Side-chain substitutions in a minibinder against Streptomyces MlaB

The site on this target, the STAS-domain MlaB component of a Streptomyces ABC-type transporter, poses a problem of mixed chemistry. Its largely helical surface sets aromatic and aliphatic side chains beside glycines, alanines and charges of both signs, so a binder must cover nonpolar surface while accommodating polar neighbours. All structures here are modelled, and every effect on binding is a computed judgement of the modelled interface, not a measurement.

Target sequence: MPQGSPSPVNRPNENRSPLTVTVLAGVQGGEDILLLSGRLDVLTMHTLRDYVWYCLSRNQRRIRLDMAGISQCESGALHGVAGLQEGLSAAGGYLRITSASESVREARNAVRLPRDFLG

Starting design, a helical minibinder of 63 residues: MKKLEKRYKKLKKRLEKSGSPFAQFLLEGLEEAYERIKSNPYASKREIKYLKGPIEFIEAALN

Structure prediction before any mutation:
């Protein structure tokens, strides 16, 4: 008697990854785009750092950060993002935040960051 | 690999002296990448190139 195999049901994904980063790699001389989704906090910040390192390993130092998909943002983690931004600028590149969710904007208002942090 | 190790050790010392948060980020990435290759006796040319790129970036940034 055959037992039924579980159907492949891909529709509901109730488990969110803490932080998901999608890389849209640019041509040489352009910029990489990092699309962020999920939760950004001090524990998930390492994932963002890993993807910035990946950009650097490809000799890309011009990075656009899209944070429109961040549904939960811890204010303390934004200090880490600002640190990456400042360091890339000092090294002749940039990390520019081009979109921000409401959660990111709220978290930004709760800490002291440069006026141009969200640019 | 011996030439790459010399460059790695030089950069590690310079990054440790800097003390900035960005230098700490670079140091952590560099050490992790180097140890992955060092611990793998079958490291491919591609894996070694993965370390070489960041080394070149850091050398230019610290110049």
């Amino acid at each position: 008697m055959p037992q039924g195999s579980p159907s492949p049901v891909n529709r509901p994904n109730e488990n969110r990854s803490p932080l998901t980063v999608t890389v849209l790699a640019g041509v040489q001389g352009g910029e990489d785009i990092l699309l962020l989704s999920g939760r950004l906090d001090v524990l998930t910040m390492h994932t963002l750092r890993d993807y910035v390192w990946y950009c650097l390993s490809r000799n890309q130092r011009r990075i656009r950060l899209d944070m429109a998909g961040i549904s939960q943002c811890e204010s303390g983690a934004l200090h880490g993002v600002a640190g990456l931004q400042e360091g890339l600028s000092a090294a002749g590149g940039y990390l520019r935040i081009t979109s921000a969710s409401e959660s990111v904007r709220e978290a930004r208002n709760a800490v002291r960051l440069p006026r141009d942090f969200l640019g | 690999m011996k030439k790459l190790e010399k460059r790695y050790k030089k950069l590690k010392k310079r990054l440790e002296k800097s003390g900035s948060p960005f230098a700490q980020f670079l140091l952590e990435g560099l050490e992790e990448a180097y140890e992955r290759i060092k611990s793998n006796p079958y490291a491919s040319k591609r894996e070694i190139k993965y370390l070489k790129g960041p080394i070149e970036f850091i050398e230019a940034a610290l110049n």

Substitutions are always in the binder, and each mutant is made from and compared with the working design, initially the starting sequence.

The first mutant combines F22->Y, L30->K and P54->I, and predicted affinity decreases sharply. Beforehand, binder F22 lies against target G87 and L88, while binder L30 and P54 both meet target W53. The mutant cannot be placed reliably on the target. Added polarity or bulk may disturb these nonpolar contacts, but no single substitution can be blamed, and all three are dropped.

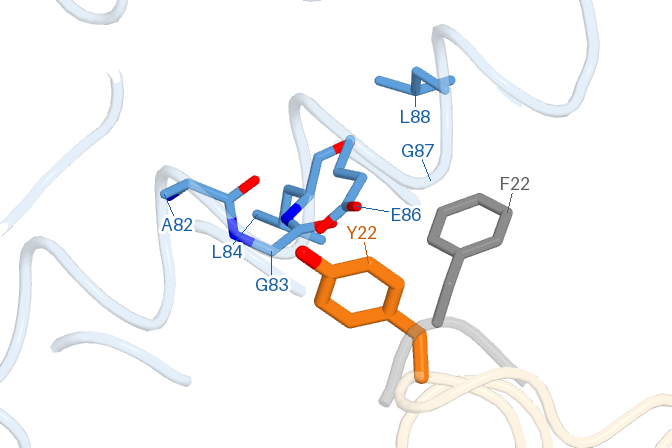
F22->Y, overlaid on the earlier pose near target G87 and L88, with the old side chain gray, the new one orange and target residues blue. Dashes in these pictures mark polar contacts in a single prediction; the text counts only contacts that most of the models share.

A61->Y, in the binder's third helix, is expected to enhance affinity greatly. The alanine only grazes target A91, whereas the tyrosine rests against target A90. A broad ring probably covers surface that a methyl group cannot reach. Y61 enters the working design.

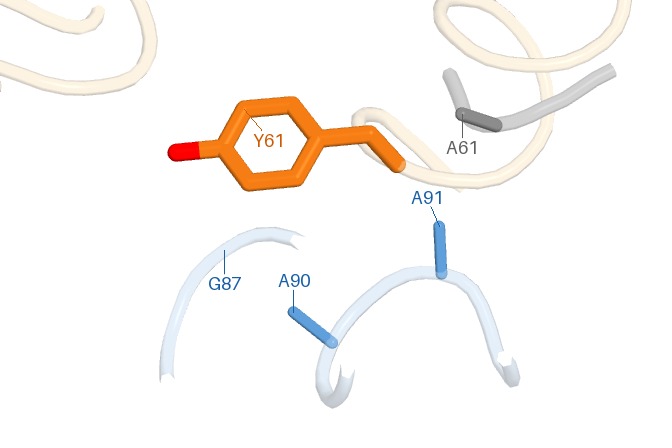
A61->Y beside target G87, A90 and A91.

With G53->A, predicted affinity increases. The glycine makes only marginal contact with target L56 and N59, while the alanine sits against target W53, L56 and S57. The binder also shifts: its F22 leaves target G87 for G80 and G83, and its F25 trades target V52 and W53 for M45. The methyl group may both fill a gap and steady the third helix. A53 is retained.

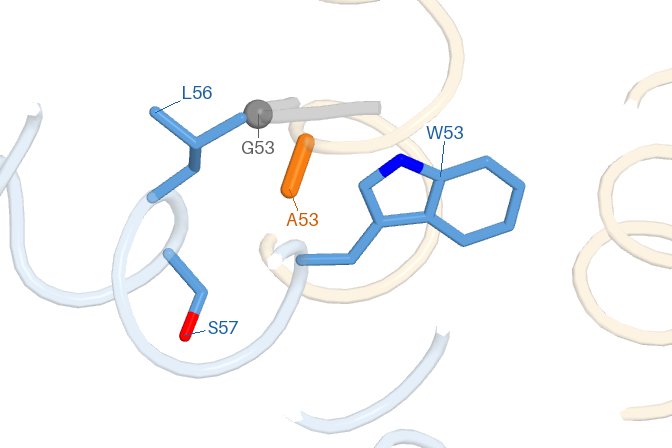
G53->A near target W53, L56 and S57, with the old binder overlaid on the new pose.

R46->K leaves predicted affinity essentially unchanged. This third-helix position keeps its positive charge, and neither side chain has a lasting contact with the target. The arginine stays.

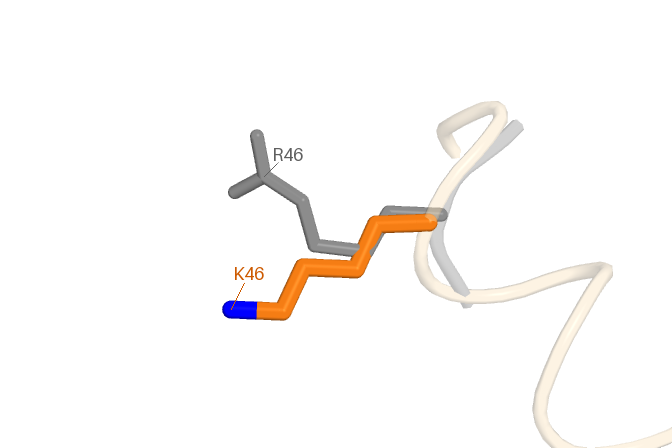
R46->K, with no target residue near enough to draw.

I37->V, in the second helix, is likewise expected to have little effect. It removes one carbon from a side chain that does not engage the target before or after. The working design keeps I37.

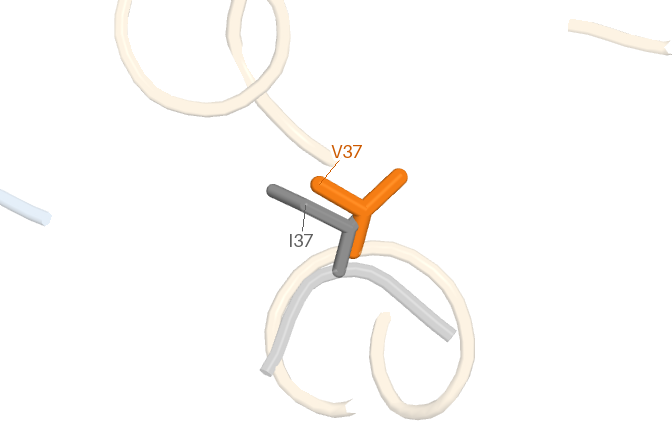
I37->V, with no target residue within drawing range.

Together, L11->A, K49->D and P54->A are expected to enhance affinity. Binder position 11 stays clear of the target, position 49 still just brushes target S57, and position 54 remains against target W53. Nearby, binder Y50 leaves target S57 to lie against D50 and W53 and hydrogen-bond to D50, while binder A53 loses its contact with target W53. Removing a proline may let the third helix settle more regularly, although the three effects cannot be separated. All are carried forward.

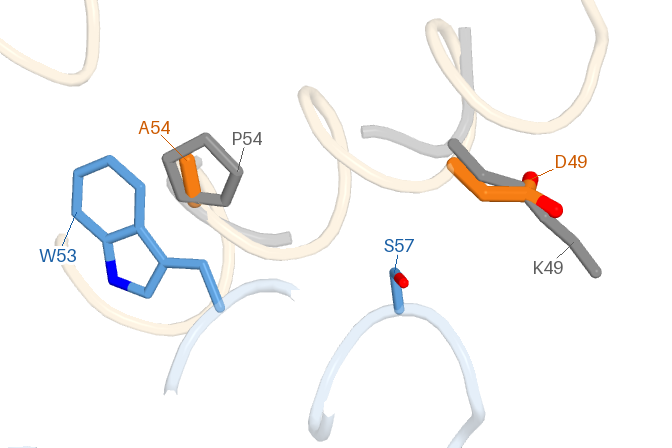
P54->A and K49->D beside target W53 and S57.

For the combination of F22->W, L26->S and L30->Q, predicted affinity decreases steeply. In the working design, binder F22 covers target G80, G83 and L84, binder L26 lightly touches target R49 and W53, and binder L30 skims target W53. No dependable binding geometry emerges for the mutant. The larger ring may not fit, or replacing two leucines with polar residues may unsettle the second helix. The set is discarded.

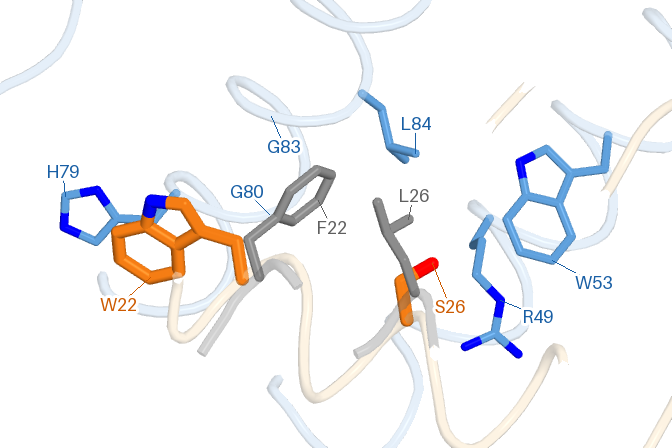
F22->W and L26->S, overlaid on the earlier pose near target R49, W53, G80, G83 and L84.

Y61->F makes no appreciable difference to predicted affinity. Binder Y61 by now lies over target E86 and G87, and phenylalanine does the same, which suggests that the ring matters more than the hydroxyl. Tyrosine remains in place.

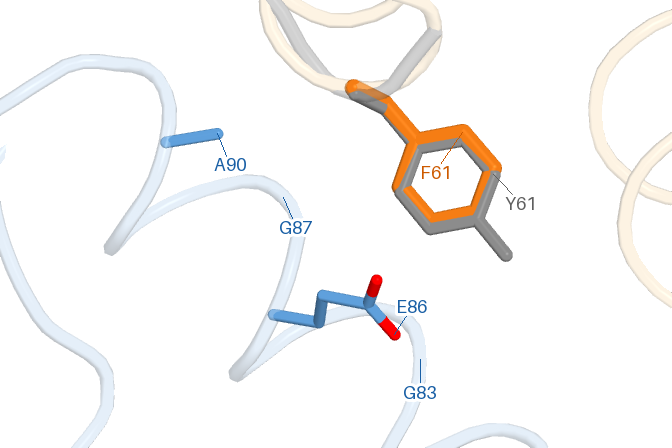
Y61->F near target G83, E86, G87 and A90.

Introducing F22->W, L30->W and A54->Y is expected to reduce affinity severely. The original residues meet target G80, G83 and L84 (from binder F22) and target W53 (from binder A54 and, faintly, L30). With all three enlarged, the model finds no convincing placement. Crowding is a plausible cause, though its source is unresolved, and none of the three is kept.

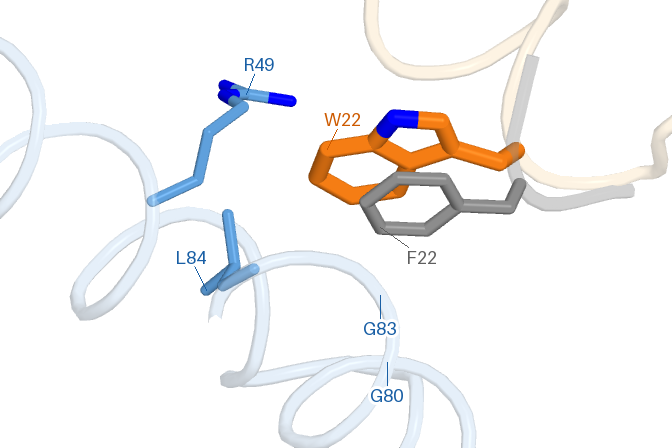
F22->W, overlaid on the earlier pose near target R49, G80, G83 and L84.

The mutant carrying K17->R, R46->K and I55->V has about the same predicted affinity as the working design. None of the original residues contacts the target consistently, and the only addition is a glancing approach of binder K46 to target M1. These conservative substitutions are not adopted.

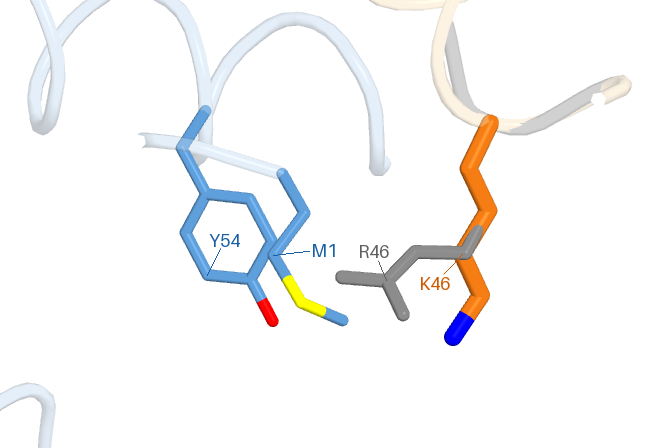
R46->K with target M1 and Y54.

Predicted affinity holds steady with F25->M, in the second helix. Binder F25 lies against target M45, H46 and R49 and makes a backbone hydrogen bond to R49. Methionine preserves all of this except the H46 contact, and binder L26 settles onto target R49. A flexible nonpolar chain seems to be an adequate stand-in for the ring, but F25 stays.

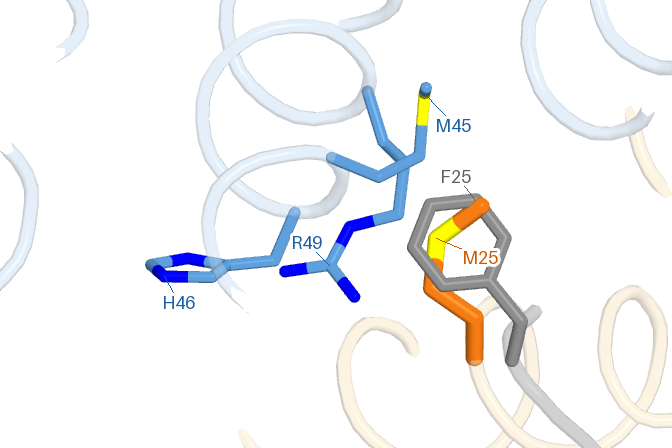
F25->M against target M45, H46 and R49.

E32->D is expected neither to enhance nor to reduce affinity. Binder E32 places a negative charge near target D50, and the shorter aspartate withdraws from it. The apparent repulsion probably costs little, and the glutamate is kept.

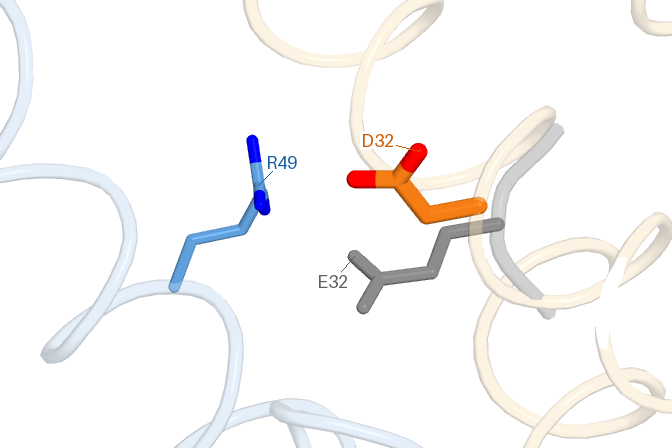
E32->D near target R49.

When F22->G, Y50->I and F57->Y are combined, predicted affinity decreases markedly. Glycine gives up the contacts of binder F22 with target G80, G83 and L84. Isoleucine keeps target Y54 but loses target W53 and D50, including the hydrogen bond. Binder Y57 retains target W53, L56, G87 and L88 but not L84, and binder Y61 comes away from target E86 and G87. The loss of nonpolar coverage is a likely explanation, but it cannot be assigned to one substitution. The working design stands.

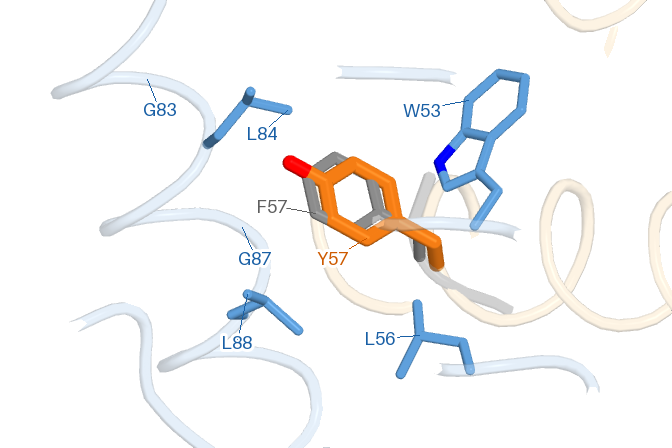
F57->Y among target W53, L56, L84, G87 and L88.

Y61->W leaves predicted affinity much as it was. The indole covers target E86 and G87, just as tyrosine and phenylalanine do. This position appears to have room for any of the three rings, and Y61 is retained.

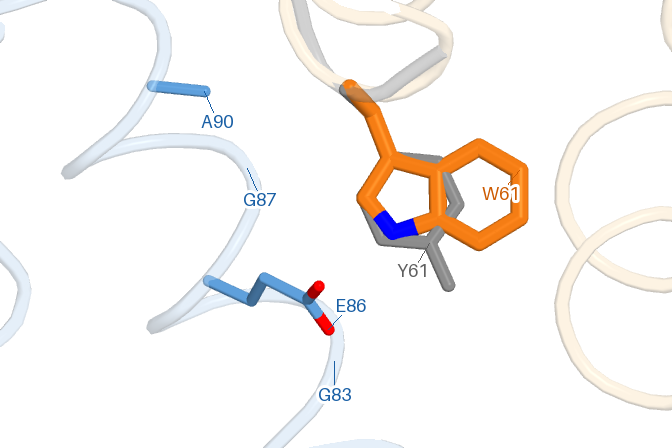
Y61->W near target G83, E86, G87 and A90.

L26->K is expected to reduce affinity greatly. The leucine has only slight contact with target R49 and W53, and the lysine only with W53, so direct contacts explain little. However, binder F22 slips off target G83 and L84 toward H79. A positive charge near target R49, or the loss of a leucine that supports the second helix, could cause this displacement. L26 stays.

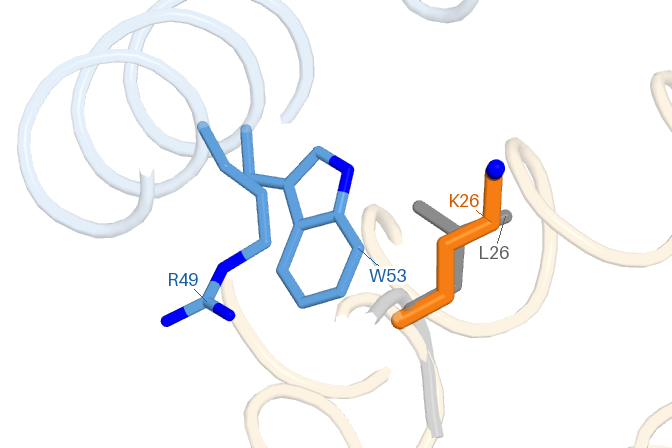
L26->K beside target R49 and W53.

With Y50->F, no real change in affinity is predicted. The hydrogen bond to target D50 disappears, but the ring still lies against target D50, W53 and Y54 and also meets target Q3 and G4. The hydroxyl thus seems dispensable, although the new contacts could offset its loss. The tyrosine is kept.

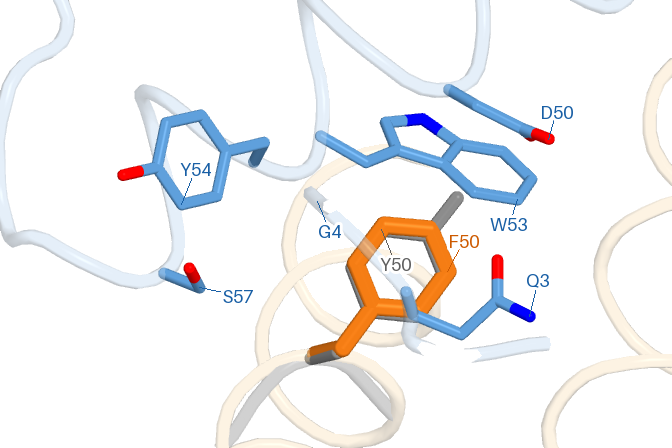
Y50->F with target Q3, G4, D50, W53 and Y54.

F25->L is also neutral for predicted affinity. Leucine reproduces the contacts with target M45, H46 and R49 and the backbone hydrogen bond, while binder L26 draws closer to target W53. As with methionine, nonpolar bulk appears sufficient without aromaticity. The working design keeps F25.

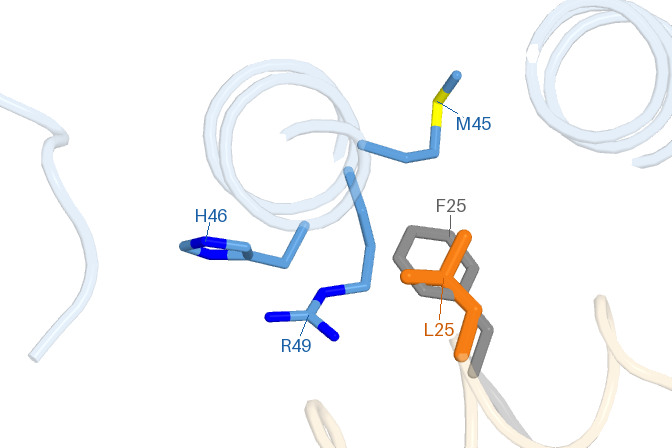
F25->L against target M45, H46 and R49.

Reversing a charge with R46->E has a negligible effect on predicted affinity. Neither side chain holds a contact with the target, which fits the tolerance of lysine here. The substitution is not carried forward.

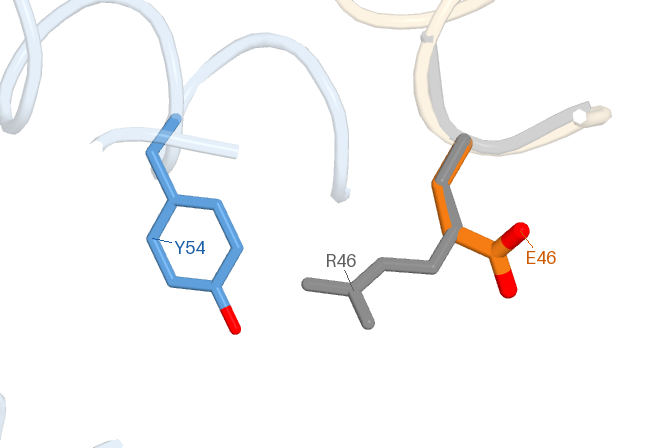
R46->E near target Y54.

F57->S causes a large decrease in predicted affinity. Binder F57 bridges two target helices, touching W53 and L56 on one and L84, G87 and L88 on the other. With serine, no trustworthy pose is found. A small polar side chain presumably leaves this hydrophobic groove empty and removes a central anchor. The phenylalanine is retained.

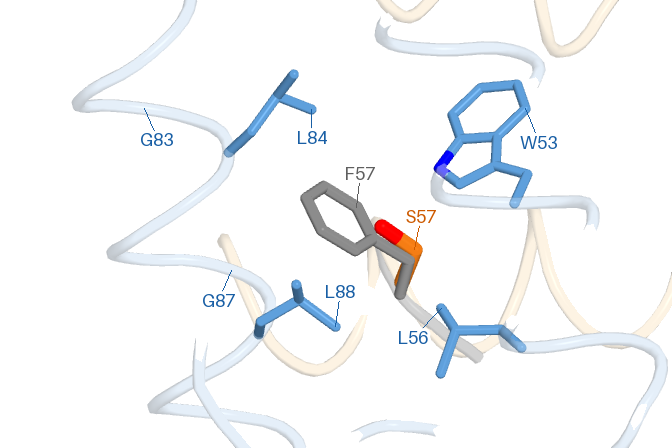
F57->S, overlaid on the earlier pose among target W53, L56, L84, G87 and L88.

The best design overall carries L11->A, K49->D, G53->A, P54->A and A61->Y. Its interface is modelled with confidence, and its predicted affinity is far above that of the starting design.

Final sequence: MKKLEKRYKKAKKRLEKSGSPFAQFLLEGLEEAYERIKSNPYASKREIDYLKAAIEFIEAYLN

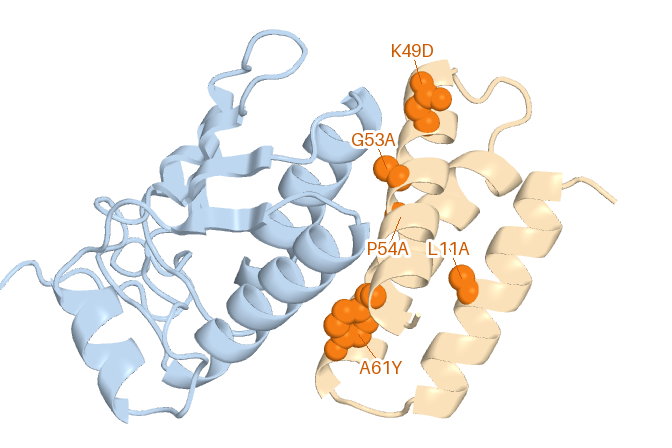
The final complex, with the target pale blue, the binder pale orange and side chains that differ from the start shown as orange spheres.

For this target, the predictions favor a nonpolar interface centred on binder F57, in the groove lined by target W53, L56, L84, G87 and L88. They favor an aromatic ring at binder position 61, over target E86 and G87, and alanine over glycine at position 53, against target L56 and S57. Binder position 25 accepts phenylalanine, leucine or methionine, and position 50 either tyrosine or phenylalanine. Binder F22, over target G80, G83 and L84, and A54, against target W53, also appear worth keeping, although both positions are tested only in combinations. Around this core, binder I58 meets target W53, binder A60 meets target A90 and A91, and binder E56 forms a salt bridge with target R61, all untested by substitution.

The predictions disfavor a small polar residue at binder position 57, lysine in place of L26, and combinations that add bulk or polarity across positions 22, 30 and 54. Charge reversal at binder position 46 and shortening of the acid at position 32 are expected to matter little.